# An antibody Fv against an IS3/IS911 family transposase

Let us begin with a glutamate. It sits in a helix near the target's N terminus, a negative charge just after a run of hydrophobic residues. That target is a transposase IS3/IS911 family protein from Cellulosilyticum, possibly just one domain of it.

Here is the target: MYNKYSEQMKEETAIYILESGKSITIASKELEINVNTACRWINKYKKKHGIISNENKPASSDEMQDKIKDLEKQLKARDREITHHKKQLENEQEKVEILKKSLLIFMEPHA

And here is our starting Fv: VH: QVQLQQPGSELVRPGASVKLSCKASGYTDGPYFAHWVKQRPGQGLEWIGNIFSFDTQINYNEKFKRKATLTVDTSSNTAYMELSSLTSEDSAVYFCTVALGLYWGQGTSVTVSS VL: DVVMTQTPLSLPVSLGDQASISCRSSQSLDDSDGNAGLHWYLQKPGQSPKLLIYKVSNRVSGVPDRFSGSGSGTDFTLKISRVEAEDLGVYFCSQLINFIQTFGGGTKLEIK

Folding the sequences together gives this model.
Amino acid sequence: MYNKYSEQMKEETAIYILESGKSITIASKELEINVNTACRWINKYKKKHGIISNENKPASSDEMQDKIKDLEKQLKARDREITHHKKQLENEQEKVEILKKSLLIFMEPHA
Amino acid sequence: QVQLQQPGSELVRPGASVKLSCKASGYTDGPYFAHWVKQRPGQGLEWIGNIFSFDTQINYNEKFKRKATLTVDTSSNTAYMELSSLTSEDSAVYFCTVALGLYWGQGTSVTVSS
Amino acid sequence: DVVMTQTPLSLPVSLGDQASISCRSSQSLDDSDGNAGLHWYLQKPGQSPKLLIYKVSNRVSGVPDRFSGSGSGTDFTLKISRVEAEDLGVYFCSQLINFIQTFGGGTKLEIK
């Protein structure tokens, strides 16, 4: 039940940001959504609809590819550490935001 | 898999109104985020406006603000555009499109004829 | 109001040639993240338009790599490295800023 509303809200949010013509940073701030979370929802939507190829190979030089891979590895390691600590801290703060977003979903027209 | 179904043609009289439909199938519970585009024979594309059901946002090209009215019916997964006070200048093909223009309807040919 | 200007209006080519289509906007399309809301569409005869490239240079899945987009600010280019018969039609650029979309006038790619 709640999972269906969450997935639909994620997809509608991704479409809204993508179609807004605004930067992801500005649009996510206006919606009070973490920019990394917004990026994940947008990429999921793009892949679902075939806007992004499932191929992982960028069209950049070998030098650029090596730099990207190294940076991605570093980011992944830091994201794991940050995600762990952030989750503990955010549990209390997100109670209000989850209620706020849940209220928005319940107030949307339900055909 | 996504399909946007539009009627093929509409024949209407000057001064009347017409309501065009765009029914989605295979797209996540309907065309919540639809754009409408006008194309006169042998001419380019004119963006009319869009409708976003996320926060009930509707945006119009200023040129079409008094001509077009956009609505959506989420229960039937159908977007609508009503064109009012029709003249011969409104004779064109009207497309609906979603997902940044990844999916397009086949277009409805509107002919305004006395 | 953003005005989009495409050149040329008609681009006759031989199969296998490189084609280059220009799109110019009346104001910068760059956003604060360094991206631009500039998209390219192809309309083949008798068909609806189709998205080819979004946000300047990102090819839609299934679009051949002979299509490439580039540019920033007010000047954008679509290149086709080796034109094939299936590439013929009318190419449109568009901008999308703050939910408002504007199309360029179109460039017809046709055989000499």
């Amino acid at each position: 039940m709640y999972n269906k509303y969450s997935e639909q809200m994620k997809e509608e949010t991704a479409i809204y940001i993508l179609e807004s013509g605004k930067s992801i940073t500005i649009a996510s701030k206006e919606l009070e959504i973490n920019v990394n979370t917004a990026c994940r929802w947008i990429n999921k939507y793009k892949k679902k609809h075939g806007i992004i190829s499932n191929e992982n190979k960028p069209a950049s030089s070998d030098e650029m590819q090596d730099k990207i891979k190294d940076l991605e590895k570093q980011l992944k390691a830091r994201d794991r550490e940050i995600t762990h600590h952030k989750k503990q801290l955010e549990n209390e703060q997100e109670k209000v935001e989850i209620l706020k977003k849940s209220l928005l979903i319940f107030m949307e027209p339900h055909a | 898999q996504v399909q946007l179904q539009q009627p093929g043609s509409e024949l209407v009289r000057p001064g009347a109104s017409v309501k065009l439909s765009c029914k989605a199938s295979g797209y996540t519970d309907g065309p919540y985020f639809a754009h409408w585009v006008k194309q006169r024979p042998g001419q380019g594309l004119e963006w009319i406006g869009n409708i976003f059901s996320f926060d009930t946002q509707i945006n119009y090209n200023e040129k079409f603000k008094r001509k077009a009215t956009l609505t959506v019916d989420t229960s039937s997964n159908t977007a609508y555009m009503e064109l009012s006070s029709l003249t011969s200048e409104d004779s064109a093909v009207y497309f609906c499109t979603v997902a940044l223009g990844l999916y397009w309807g086949q277009g409805t040919s509107v002919t305004v004829s006395s | 109001d953003v005005v989009m200007t495409q050149t040329p209006l008609s681009l006759p080519v031989s199969l296998g040639d490189q084609a280059s289509i220009s799109c110019r906007s009346s104001q910068s399309l760059d956003d604060s993240d360094g991206n631009a809301g500039l998209h390219w569409y192809l309309q083949k005869p008798g068909q609806s338009p189709k998205l080819l490239i979004y946000k300047v240079s990102n090819r839609v899945s299934g679009v051949p790599d002979r299509f490439s987009g580039s540019g920033s600010g007010t000047d954008f280019t679509l290149k086709i490295s080796r034109v094939e018969a299936e590439d013929l039609g009318v190419y449109f650029c568009s901008q999308l800023i703050n939910f408002i979309q504007t199309f360029g006038g179109g460039t017809k790619l046709e055989i000499k």

Our glutamate is Glu19. Numbering runs sequentially along each chain; binder residues carry VH or VL, and unlabelled residues are the target's. Every structure, and every verdict on binding, is computed rather than measured. We compare each variant with the parent, the best design so far.

## VL D33S

VL Asp33, in CDR-L1, has no contacts we can trust, because the starting Fv cannot be placed reliably on the target. Introduced into this binder, D33S is a predicted setback for binding. The variant's placement is equally uncertain, so contacts cannot tell us why. We keep aspartate.

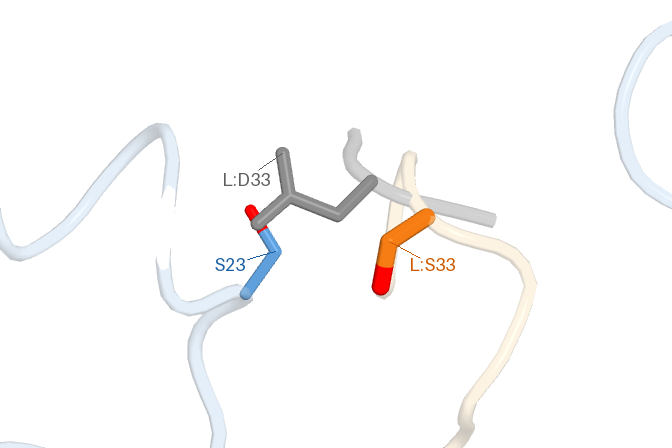
VL D33S near Ser23, with the old binder laid onto the new pose: old side chain gray, new one orange, target residues blue. Here and below, any dashes link polar atoms that lie close in one sampled model; some don't hold up in repeat predictions, and the text doesn't count them.

## VL G37S

In the same loop, VL Gly37 also lacks dependable contacts. G37S, compared with the parent, is predicted to enhance affinity. We now have a credible pose, with the serine just brushing Gly21. So light a touch explains little; perhaps serine, being less flexible than glycine, steadies the loop. This becomes the parent.

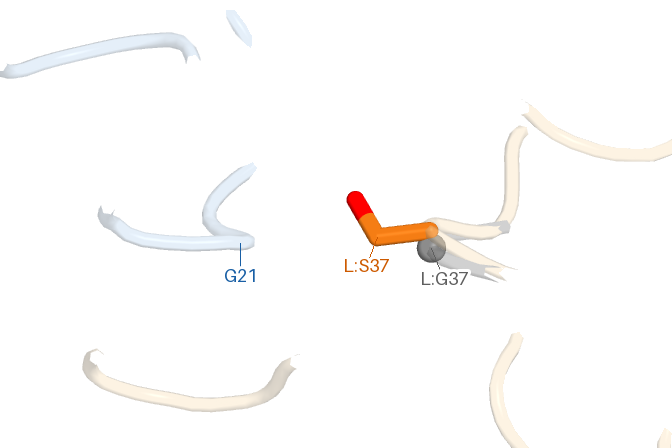
VL G37S near Gly21, with the old binder laid onto the new pose.

## VH N59Y

VH Asn59, in CDR-H2, makes no consistent contact. Should we make N59Y, modelled recognition of the target continues essentially unaltered. The tyrosine finds no partner either, apparently lying too far away. The parent stands.

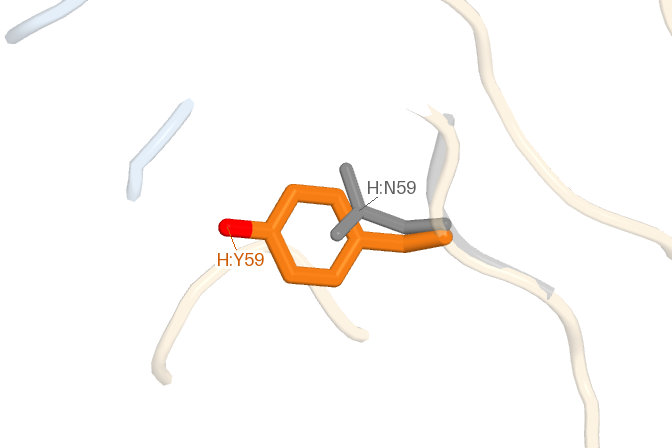
VH N59Y, with the old binder laid onto the new pose and no target residue close enough to draw.

## VL D33Y

VL Asp33 now rests against Ser23 and hydrogen-bonds to Thr25 and to the backbone of Ile24 and Thr25. With D33Y introduced, predicted affinity falls sharply. The variant has no reliable placement. Those target residues begin a helix, where exposed backbone amides welcome a carboxylate, and I suspect neither serine nor tyrosine can stand in for it. Aspartate stays.

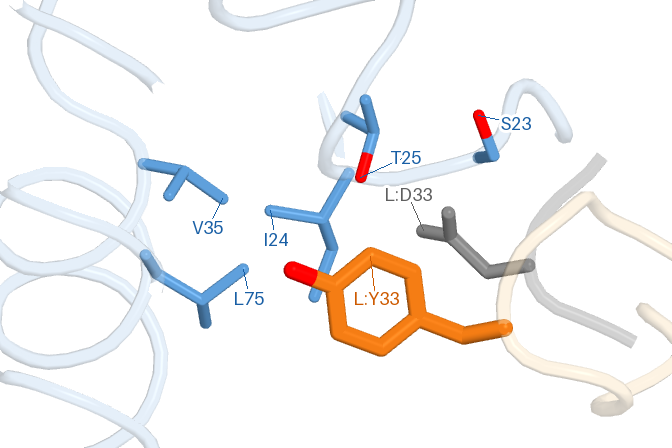
VL D33Y with Ser23, Ile24 and Thr25, the variant laid onto the earlier design's pose.

## VH T56Y

VH Thr56, in CDR-H2, has no lasting contact with the target. If I have to sum up the prediction for T56Y in a word, it is neutral. Even the longer tyrosine gains no steady hold, so we leave it behind.

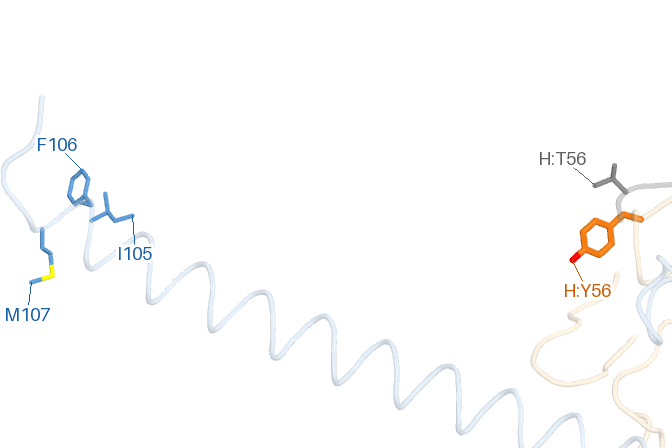
VH T56Y with Ile105, Phe106 and Met107.

## VL V60G

VL Val60, in CDR-L2, grazes Gly50 and Ile51. Introduced here, V60G is a neutral change for predicted binding. Glycine loses those touches, while VH Pro31 leaves Glu11 and VH Tyr103 loses its hydrogen bond to the His49 backbone. These contacts seem to contribute little. We retain the parent.

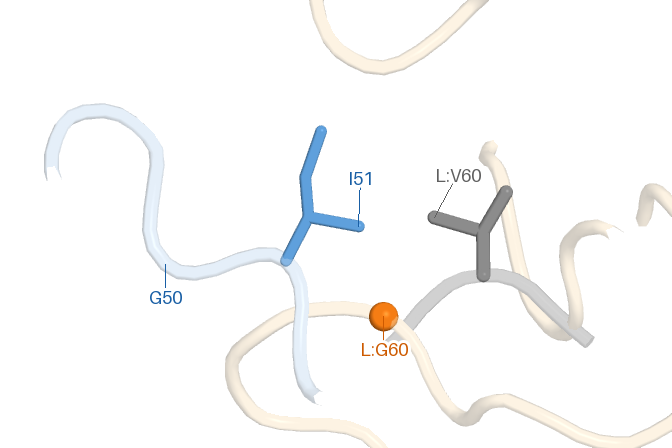
VL V60G with Gly50 and Ile51.

## VL F99K

VL Phe99, in CDR-L3, lies against Tyr16, Glu19 and Ser20, and shares a backbone hydrogen bond with Ser20. Compared with the parent, F99K is predicted to reduce affinity greatly. No trustworthy pose remains. You might expect lysine to suit Glu19, but a flexible, charged chain probably cannot replace a broad ring against this helix. Phenylalanine stays.

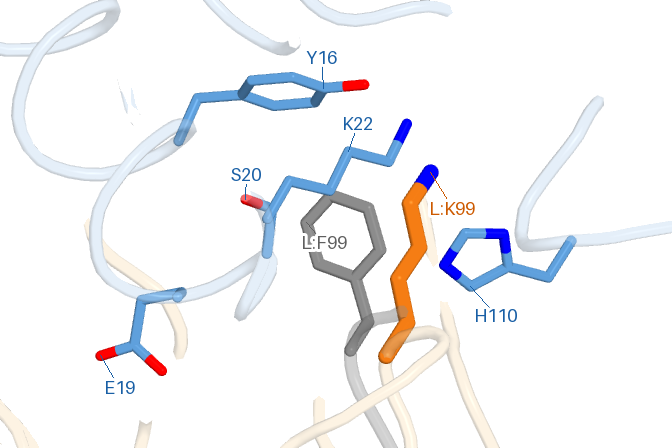
VL F99K with Tyr16, Glu19 and Ser20, the variant laid onto the earlier design's pose.

## VL N58D

VL Asn58, in CDR-L2, has no regular partner. Should we make N58D, recognition is expected to improve. Aspartate forms a salt bridge with Lys46, meets Ser53 and hydrogen-bonds to the Asn54 backbone, while VL Arg59 pairs its backbone with that of Ile52. The added charge plausibly draws the loop in, outweighing lost contacts from VH Pro31 to Glu11 and Ile15 and from VH Tyr103 to His49. We carry it forward.

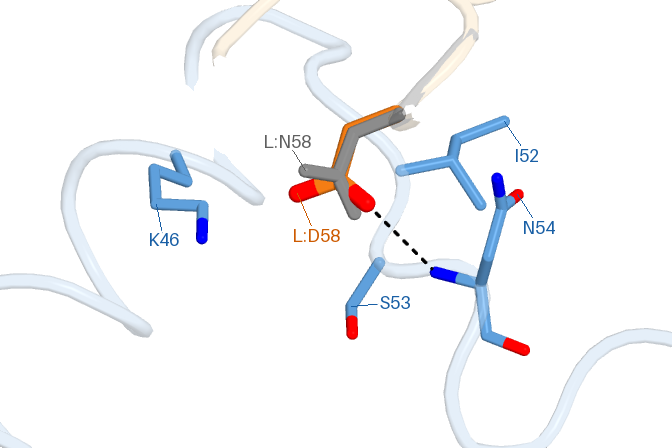
VL N58D with Lys46, Ile52, Ser53 and Asn54, the old binder laid onto the new pose.

## VL S57D

Next door, VL Ser57 only skims Asn54. With S57D introduced, computed affinity holds steady. Aspartate nestles against Asn54 and hydrogen-bonds to it, but that bond may merely repay the cost of shedding water. We keep serine.

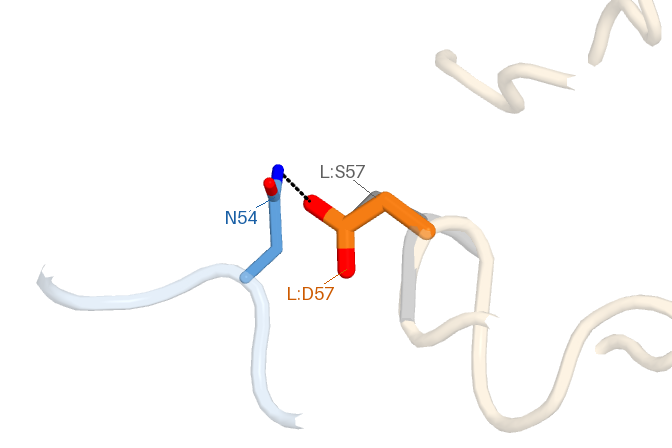
VL S57D with Asn54.

## VH A99V

VH Ala99, in CDR-H3, makes glancing contact with Glu19 and Tyr45. My one-word summary of the prediction for A99V is better. Valine settles against Tyr45 and His49, its extra methyl groups probably filling space beside their rings. The gain comes despite losing the VL Asp58 salt bridge and the backbone bond from VL Arg59 to Ile52. This is our new parent.

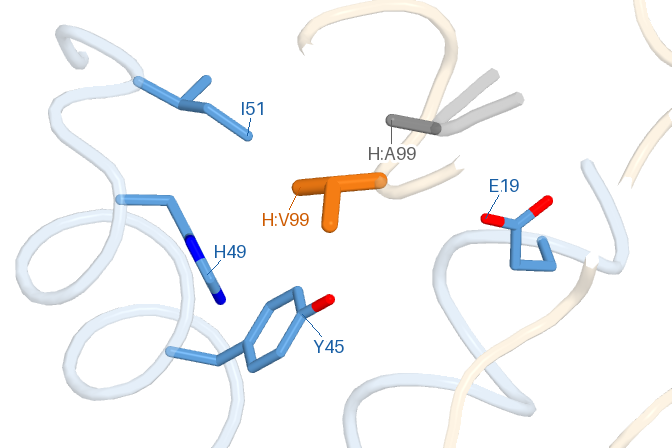
VH A99V with Glu19, Tyr45, His49 and Ile51.

## VL S57L

In this parent, VL Ser57 has no persistent contact. Introduced into this binder, S57L is predicted to be neutral. Leucine's backbone hydrogen-bonds to Asn54, and the VL Asp58 salt bridge returns, without evident benefit. Since serine, aspartate and leucine fare alike, the side chain here seems unimportant. Serine remains.

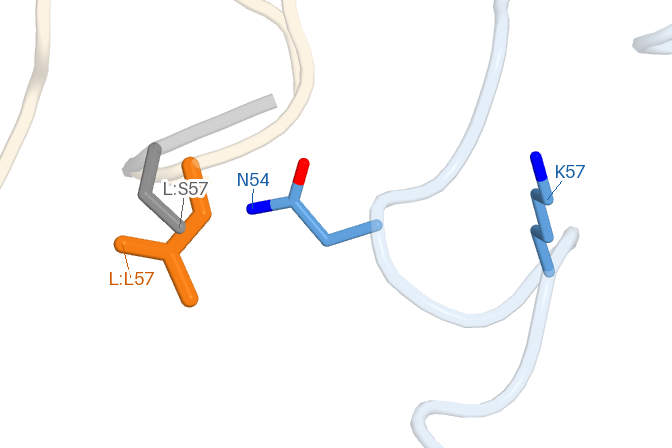
VL S57L with Asn54 and Lys57.

## VL D33H

VL Asp33 still sits against Ser23, bonded to Thr25 and the backbone of Ile24 and Thr25. D33H, compared with the parent, is predicted to reduce affinity severely. Histidine keeps a hydrogen bond to Thr25 but loses the backbone bonds and the Ser23 contact. Together with serine and tyrosine, it suggests this helix end wants a compact, negatively charged acceptor. We keep aspartate.

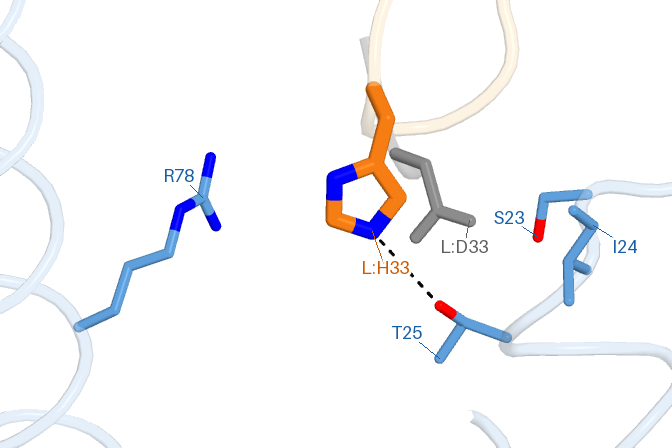
VL D33H with Ser23, Ile24 and Thr25.

## VL D31T

Nearby, VL Asp31 leans on Ser23. Should we make D31T, modelled recognition deteriorates. Threonine hardly reaches Ser23, and VL Ser32 loses its hydrogen bond to that residue. The aspartate may therefore help position its neighbor, and it stays.

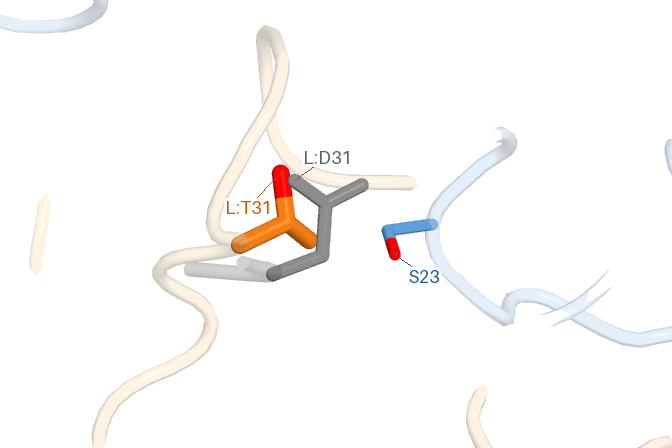
VL D31T with Ser23, the old binder laid onto the new pose.

## VL R59Y

VL Arg59, in CDR-L2, lightly brushes Ile52, Asn56 and Pro58. With R59Y introduced, predicted affinity rises. Tyrosine lies against Asn54 and Lys57, hydrogen-bonds to Asn54 and restores the backbone pairing with Ile52. VL Ser57 also meets Asn54, and VL Asp58 regains Lys46 while leaving Ser53. A neutral ring likely suits the neighborhood of Lys57 better than another positive charge. We adopt it.

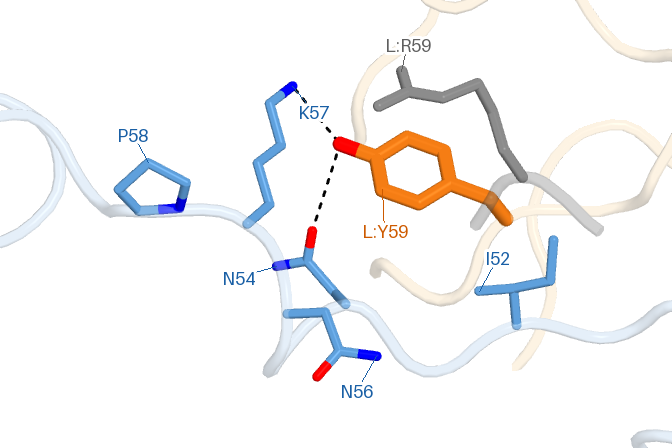
VL R59Y with Ile52, Asn54, Asn56, Lys57 and Pro58.

## VL D30L

VL Asp30, in CDR-L1, has no stable target contact. In a word, the prediction for D30L is neutral. Leucine makes none either, though VL Asp58 recovers Ser53. Apparently not every aspartate in this loop matters. The parent is unchanged.

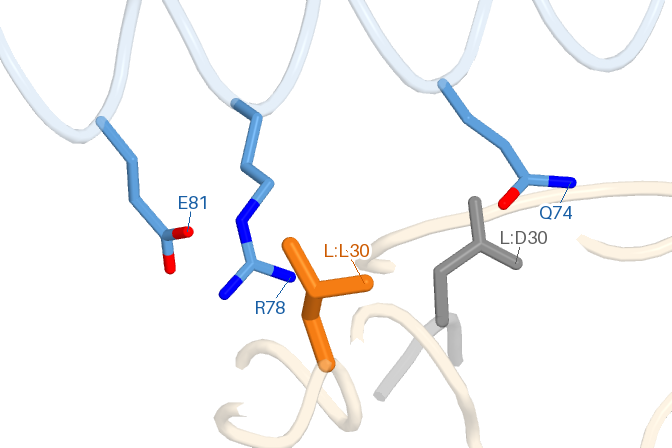
VL D30L with Gln74, Arg78 and Glu81.

## VL I97F

VL Ile97, in CDR-L3, just reaches Ser20. Introduced here, I97F is a neutral change for computed binding. The ring touches Ser20 just as faintly, so its bulk seems to go unused. Elsewhere, VL Asp58 meets Ser53, and VL Tyr59 shifts its packing from Asn54 to Ile52. We keep isoleucine.

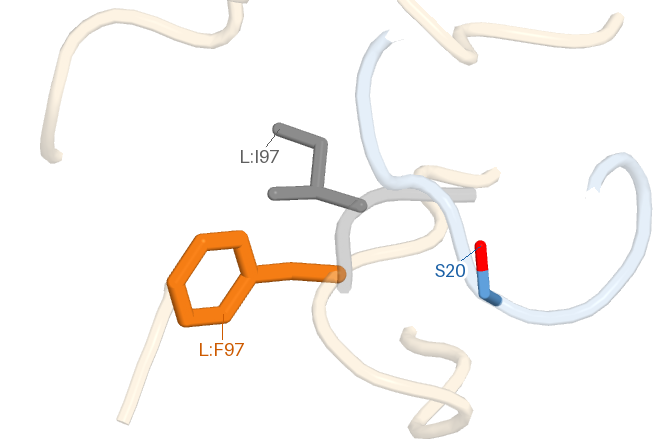
VL I97F with Ser20.

## VL Y54L

The framework residue VL Tyr54 rests against Lys46 and Ile51. Compared with the parent, Y54L is predicted to preserve affinity. Leucine holds Ile51 but loses Lys46, while the VL Phe67 backbone gains a hydrogen bond to Lys57. A smaller hydrophobic group may suffice, but without a gain, tyrosine stays.

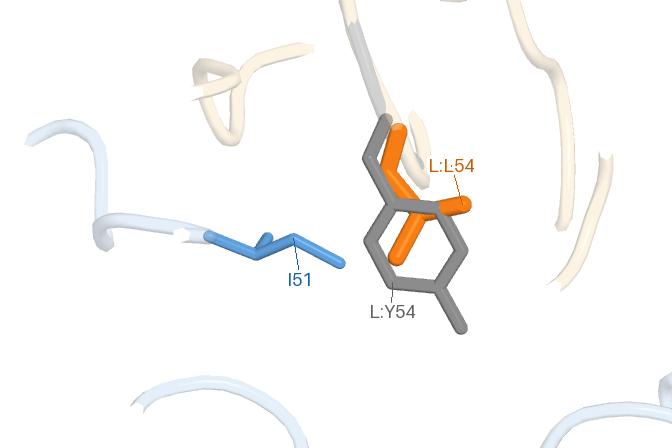
VL Y54L with Ile51, the old binder laid onto the new pose.

## What this target wants

Our best design carries VL G37S, VL N58D, VH A99V and VL R59Y. Its predicted binding is far better than the start's, with moderate confidence in the interface.

Here is its sequence: VH: QVQLQQPGSELVRPGASVKLSCKASGYTDGPYFAHWVKQRPGQGLEWIGNIFSFDTQINYNEKFKRKATLTVDTSSNTAYMELSSLTSEDSAVYFCTVVLGLYWGQGTSVTVSS VL: DVVMTQTPLSLPVSLGDQASISCRSSQSLDDSDGNASLHWYLQKPGQSPKLLIYKVSDYVSGVPDRFSGSGSGTDFTLKISRVEAEDLGVYFCSQLINFIQTFGGGTKLEIK

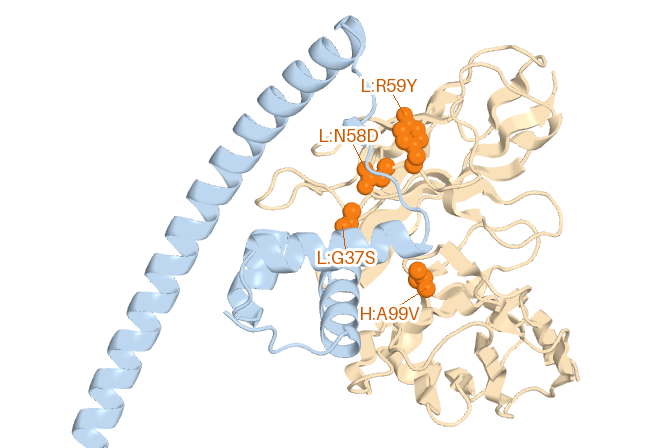
The whole final complex, target pale blue and binder pale orange, with side chains that differ from the start as orange spheres.

Come back to Glu19. In the model it hydrogen-bonds to VH His35 and the VH Leu100 backbone, flanked by VH Phe33, VL Leu96 and VL Phe99. Of these, we have varied only VL Phe99, where the predictions strongly favor the aromatic ring over lysine.

Around Ser23 to Thr25, they favor aspartate at VL 33 and VL 31, with serine at VL 37 near Gly21. Against Tyr45 and His49, they favor a small branched hydrophobe, valine, at VH 99. Along Lys46 and the stretch from Ile52 to Lys57, they favor an acid at VL 58 and tyrosine at VL 59.

They offer no reward for extra bulk at VH 56, VH 59 or VL 97, or for an added hydrogen bond at VL 57. Above all, the predictions favor leaving two anchors alone: avoid rings in place of VL Asp33, and avoid trading VL Phe99 for a positive charge.